# Nanobody mutations against a Bacillota phosphoglycerate mutase

The site on this phosphoglycerate mutase from Bacillota posed a problem of mixed chemistry. A binder had to cover a largely helical surface of aromatic and aliphatic side chains while accommodating nearby carboxylates, which are costly to strip of water without supplying a polar partner.

Target sequence, possibly a single domain of the protein: MERAIIYYAKTGLEATDHFVPELLEKYCKDNGYEIVAMLSEPASTEGVSFSMKYAIIGLNMEEDVNTIITLSKDMIGATDETVIDTLGKLSEYDIYVEDINGELEECYEMMYKEPVQESDIRGLVLDTVSKFYHNIRDGR

Starting nanobody: QLQLVESGGGLVQAGGSLRLSCTASGSTYGMGWFRQGPGKEREFVAYIRRSGDKTYYADSVKGRFTISRDNAKNTLYLQMNSLKSEDTAVYYCAALWLGEDFEFVWGKGTRVTVSS

Predicted structure:
Amino acid sequence: MERAIIYYAKTGLEATDHFVPELLEKYCKDNGYEIVAMLSEPASTEGVSFSMKYAIIGLNMEEDVNTIITLSKDMIGATDETVIDTLGKLSEYDIYVEDINGELEECYEMMYKEPVQESDIRGLVLDTVSKFYHNIRDGR
Amino acid sequence: QLQLVESGGGLVQAGGSLRLSCTASGSTYGMGWFRQGPGKEREFVAYIRRSGDKTYYADSVKGRFTISRDNAKNTLYLQMNSLKSEDTAVYYCAALWLGEDFEFVWGKGTRVTVSS
């Protein structure tokens, strides 16, 4: 069974704050995650606080847990820049965040985008040149 | 509530050495040192697992600083050698602690000043 930490930010709205951890627990159960810890803090523009990041990193070092389950991208940060910075910091420790809404996958793609390969560039250039010569010959 | 009390900070000349200590009021999981220089954000320095079998260091201190712990005394140490002016900071002890839930607990800090 894969192991996970649940993380969520509390809004202060009682109904919402009660519902979110239940939803995350159900998600973990349905997807085969063993819950190592449940962590929460008041929501802020900082996103995941400095202390909370190191609580997560510390648990990784002690318990060999690599997966954080959360509700949405907004739980990680208020801006894409903050989200990417936080995901980057955690990934240095092989810690990855999965959100129920599926929003973070795109953030990871942006972070780990491979450099344009020389063969890919060459292929595109050759294809473009070929089309150019073909069009010239036919359209003359 | 877990309490962490640092000691051993002070004024030292560049190239010198200093040993920091941190006593915890109870058992902890891993423990570590962080620091905050003038006008800078708090940064990671070193961390040691509860068992003491693995240590982690920031690149800036590797080879100069050594973290260790004595679980019988609930005490964490940081041996700092070959000190540089850029090591000037308030040094914070920190610990992963299980109260009701896991949390990262901070000490109040001890000041280290490295003069040239």

Every structure and binding outcome here was computed rather than measured. Residues were numbered sequentially along each chain, not by an antibody scheme. Each round mutated the best design so far, called the incumbent.

## Round 1: Y29K

With Y29K, the binder was predicted to hold the target far less tightly. Binder Y29 had rested against target E62, and with lysine there the complex could not be modelled reliably. A positive charge beside a glutamate might have seemed attractive, and the contacts did not explain its failure. The starting design remained the incumbent.

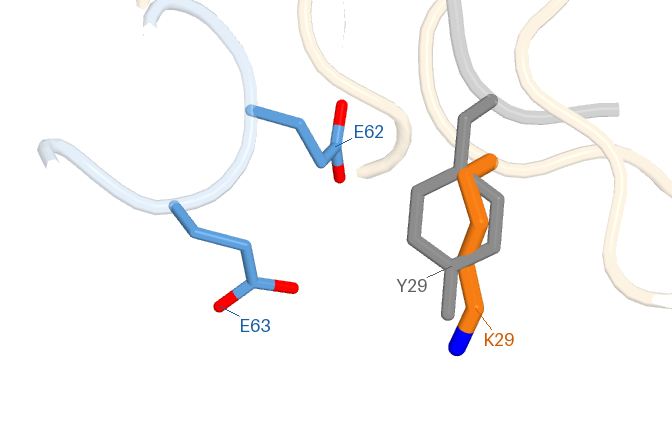
Y29K near target E62 and E63, with the old side chain in gray, the new one in orange and target residues in blue. The close-ups each come from a single predicted structure, whose polar contacts are dashed; the text goes by what most predictions agree on, which may be fewer bonds.

## Round 2: D101E

Given D101E, binding was expected to be essentially unaltered. Binder D101 had only grazed target M38, whereas the longer glutamate formed a hydrogen bond to target S40. That bond may have done little more than replace one to water. The mutation was not kept.

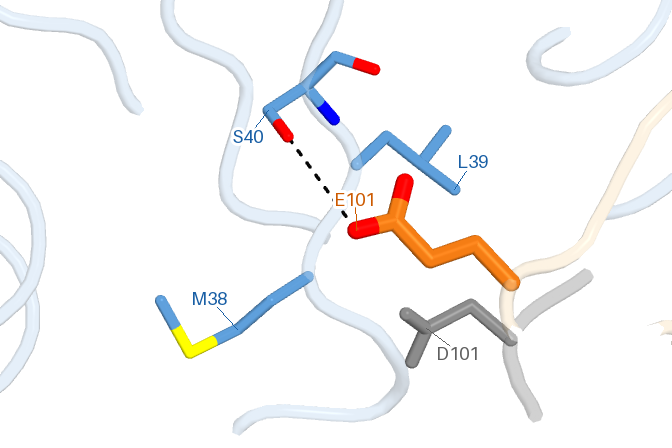
D101E beside target M38, L39 and S40.

## Round 3: Y29K/F102A

The prediction for Y29K/F102A was severely impaired binding. Binder Y29 had touched target E62, and binder F102 had covered target A37, L39 and L59, but the variant had no dependable binding mode. Because Y29K had done the same alone, the cost of removing the phenyl ring could not be judged. Both mutations were dropped.

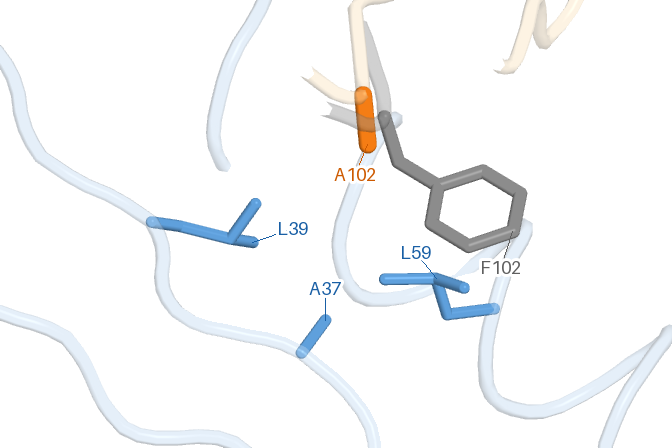
F102A, laid onto the earlier design's pose, with target A37, L39 and L59.

## Round 4: L98K/F104L

Applied to the incumbent, L98K/F104L favored predicted binding. Binder position 98 made no consistent target contact as either residue. Binder F104 had lain against target Y54 and A55, and leucine retained only Y54. The smaller side chain may have fitted the helix more easily, or lysine may have suited a position outside the interface, but neither mutation was tested alone. The double mutant became the incumbent.

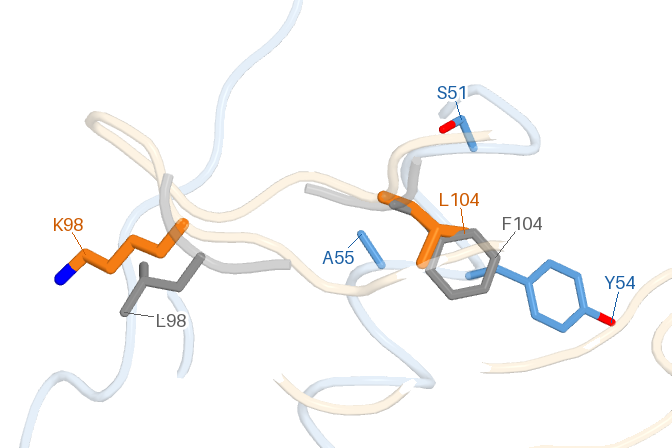
F104L and L98K, with target S51, Y54 and A55.

## Round 5: F102R

The F102R variant was modelled as binding far worse and was discarded. In the incumbent, binder F102 contacted target A37 and L59, bridging a strand and a helix. Arginine left no trustworthy placement of the binder, plausibly because these nonpolar side chains could not compensate for burying a charge.

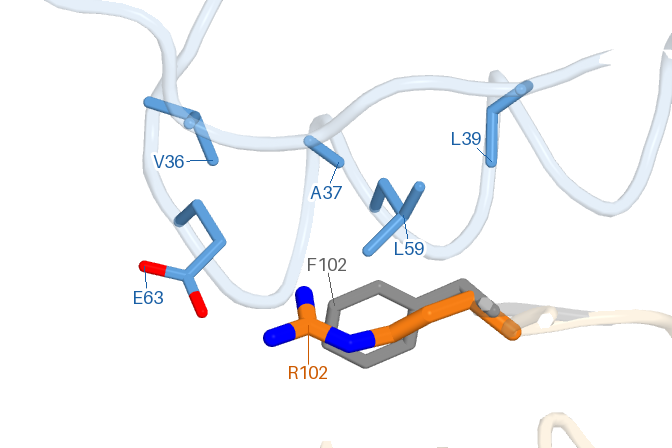
F102R among target V36, A37, L39, L59 and E63.

## Round 6: Y56I

With Y56I, the modelled binder appeared to grip the target more tightly. Binder Y56 had touched only target M61. Isoleucine kept that contact and added target Y93, while binder K54 also settled against target M61. A compact, branched hydrocarbon probably fitted the methionine and tyrosine better than a long phenol did. Y56I was carried forward.

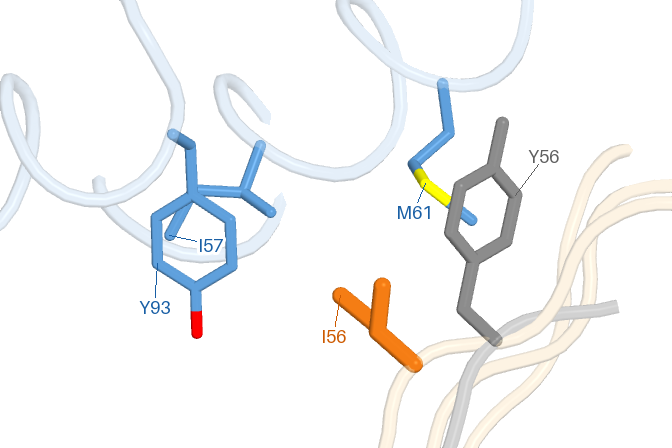
Y56I with target I57, M61 and Y93.

## Round 7: I56P/F102H

Given I56P/F102H, expected binding was greatly diminished. Proline kept target M61 but lost target Y93, and histidine kept target L59 but lost target A37. Binder R49 and K54 also stopped packing against target M61. New contacts from binder Y47 and R49 to target E62, and from binder L104 to target A55, did not compensate. Proline may have strained the backbone, and histidine may have been too polar, but their effects could not be separated. Neither was retained.

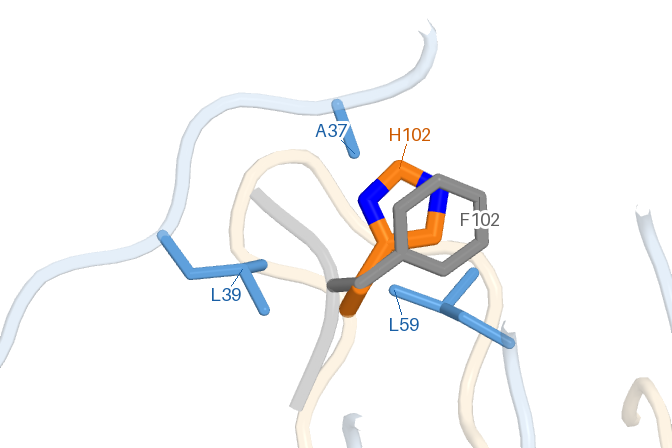
F102H against target A37, L39 and L59.

## Round 8: G30Y

For G30Y, the computed result was much weaker binding. Binder G30 had made a backbone hydrogen bond to target E62. Tyrosine gave this up, lying over target G58 and bonding to the backbone of target Y54, while binder L96 lost its contact with target G58.

Binder Y47 gained target I57, and binder R49 gained target E62 and a salt bridge to target D64. Despite these additions, the ring probably crowded a spot where the two chains needed to approach closely. The incumbent stood.

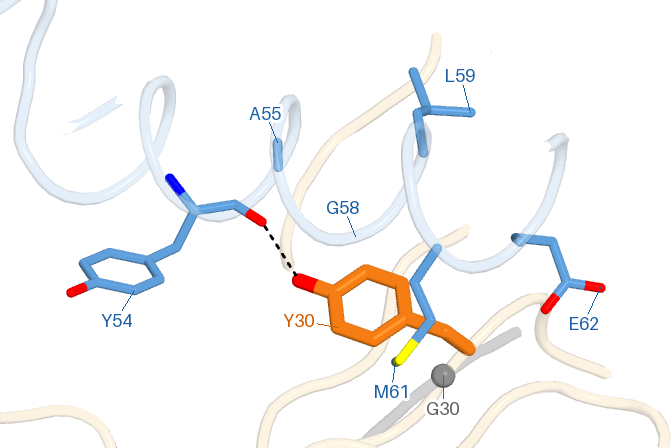
G30Y with target Y54, A55, G58, L59, M61 and E62.

## Round 9: R49L

Introducing R49L strongly disfavored binding in the prediction. Binder R49 had both leaned on target M61 and donated a hydrogen bond to its backbone. Leucine touched target M61 and E62 but had no side-chain donor. Binder K54 also lost target M61, and binder I56 lost target Y93, suggesting that arginine had helped seat this whole edge of the interface. R49 was retained.

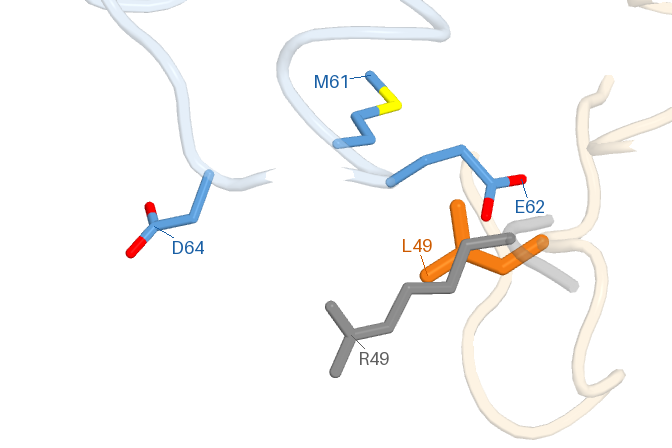
R49L near target M61, E62 and D64.

## Round 10: G30A

The G30A variant was predicted to bind far better. Alanine preserved the backbone hydrogen bond to target E62 and added packing against target G58 and E62. Binder Y47 also gained contacts with target Y54 and I57, including a hydrogen bond to the Y54 backbone.

A glycine in a helix leaves a shallow hollow on its surface. A methyl group probably filled the one at target G58 without the disruption caused by tyrosine. This variant became the incumbent.

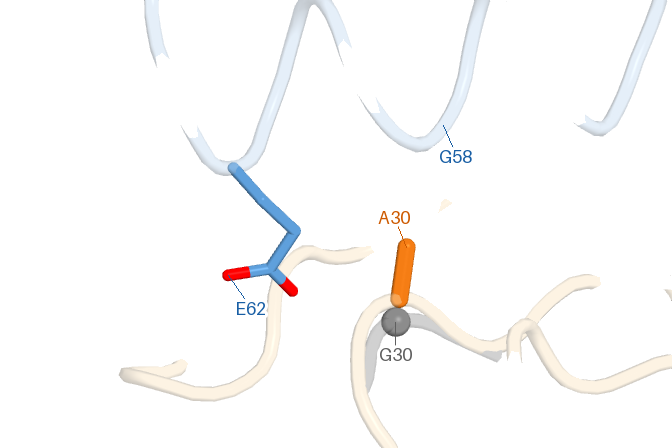
G30A facing target G58 and E62.

## Round 11: L104Y

With L104Y, the binder appeared about as tightly bound in the prediction. Tyrosine kept leucine's contacts with target S51 and Y54 and added target A55, while binder F102 reached target L39. However, binder R49 lost a salt bridge to target D64, and binder W106 lost packing against target S51. Gains and losses may have cancelled, and leucine stayed.

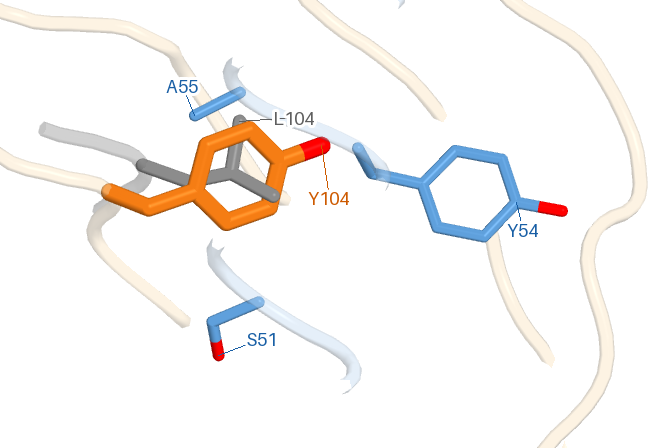
L104Y alongside target S51, Y54 and A55.

## Round 12: L104A

Given L104A, binding was expected to fall sharply. Binder L104 had nestled against target S51 and Y54, whereas alanine merely brushed target S51 and A55. A methyl group was apparently too short to cover this stretch of helix, as leucine and tyrosine both could. The mutation was rejected.

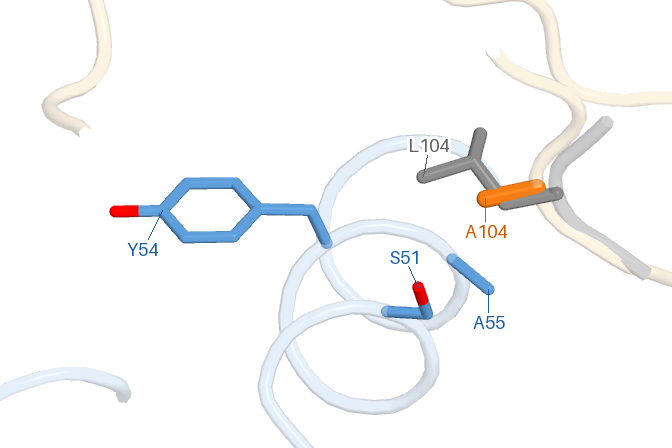
L104A alongside target S51, Y54 and A55.

## Round 13: A30G/G99T

The modelled outcome of A30G/G99T was heavily impaired binding. Glycine kept the backbone bond to target E62 but lost the packing against target G58 and E62, and binder Y47 lost its hold on target Y54 and I57. Binder position 99 had no lasting target contact before or after. Since this undid the gains of round 10, A30G was the likely cause, although G99T could have contributed. Neither was adopted.

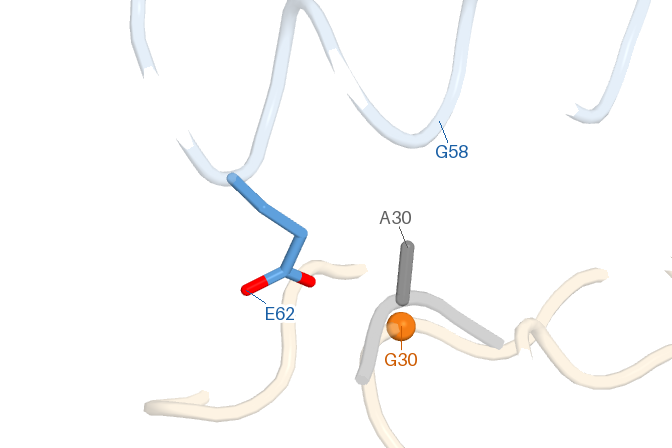
A30G facing target G58 and E62.

## Round 14: Y29N

Applied to the incumbent, Y29N was roughly neutral for computed binding. Asparagine lay against target E62 as tyrosine had, so the aromatic ring seemed dispensable. The earlier Y29K result therefore probably reflected something about lysine more than the loss of tyrosine. Binder Y29 stayed.

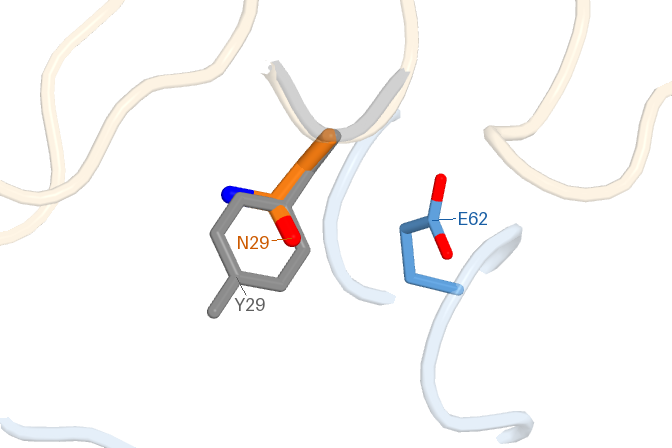
Y29N next to target E62.

## Round 15: A30K/I56V

The A30K/I56V variant bound far worse in the prediction. Binder A30 had fitted against target G58 and E62, and binder I56 against target M61 and Y93, but no credible complex emerged for the variant. Crowding by lysine would have been consistent with G30Y, though the shorter valine could not be cleared of blame. The incumbent was unchanged.

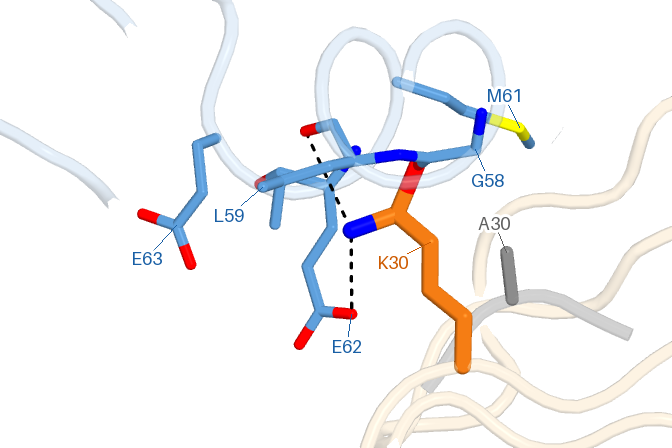
A30K with target G58, L59, M61, E62 and E63.

## Round 16: L96F

With L96F, the binder was computed to attach far less tightly. Phenylalanine touched target A55, G58 and L59, just as leucine had. Binder R49 gained target E62, but binder F102 lost target L59. The larger, rigid ring may have displaced its neighbor, although so small a change in contacts only partly explained the drop. Leucine was kept.

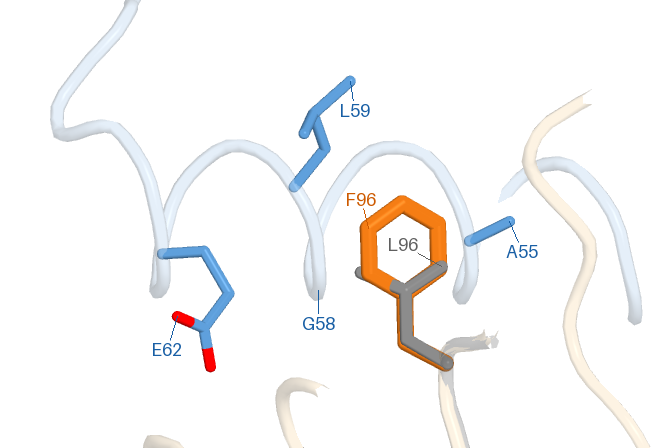
L96F over target A55, G58, L59 and E62.

## Round 17: F102Y

Given F102Y, expected binding stayed about the same. Tyrosine preserved the contacts with target A37 and L59, suggesting that the ring did the work and the hydroxyl was merely tolerated. The incumbent kept F102.

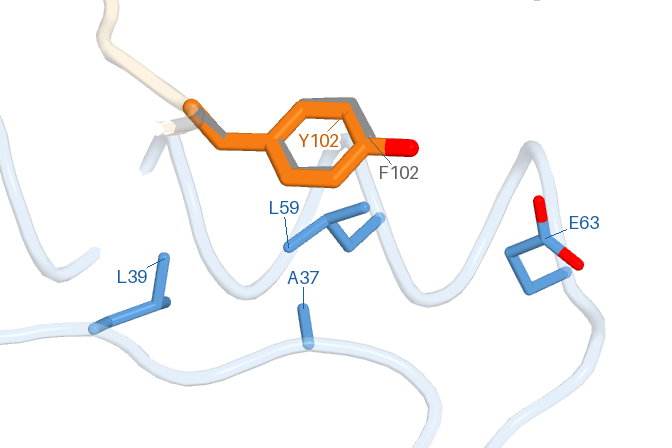
F102Y with target A37, L39, L59 and E63.

## The design with G30A/Y56I/L98K/F104L

The best design combined the mutations from rounds 4, 6 and 10. It was predicted to bind far better than the starting nanobody, and its interface was modelled with confidence.

Final sequence: QLQLVESGGGLVQAGGSLRLSCTASGSTYAMGWFRQGPGKEREFVAYIRRSGDKTIYADSVKGRFTISRDNAKNTLYLQMNSLKSEDTAVYYCAALWKGEDFELVWGKGTRVTVSS

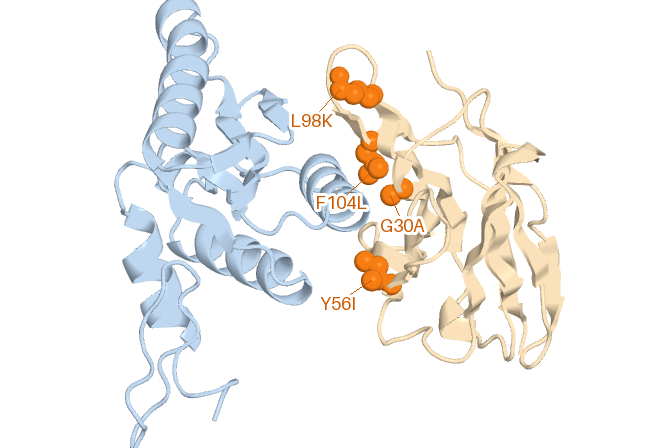
The final complex, with the target in pale blue, the binder in pale orange and side chains that differ from the start as orange spheres.

## What the target asked of a binder

The predictions favored a close fit of size around target G58. Alanine was the best residue tried at binder position 30, where it kept the backbone bond to target E62 and brought broader contact by binder Y47. At binder position 96, leucine was much preferred to phenylalanine.

Around target M61, they favored isoleucine at binder position 56 and arginine at 49, which bonded to the target backbone and paired with target D64. Target A37 and L59 were suited by phenylalanine or tyrosine at binder position 102, and target S51 and Y54 by leucine or tyrosine at 104. Binder F34, R42, F44 and W106 covered the patch formed by target F50, S51 and Y54, but were never varied.

The binder substitutions to avoid, by these predictions, were bulky rings at 30 or 96, lysine at 29, arginine at 102, leucine at 49 and truncation to alanine at 104. An extra polar contact did not guarantee better predicted binding, and the largest gain came from a single well-placed methyl group.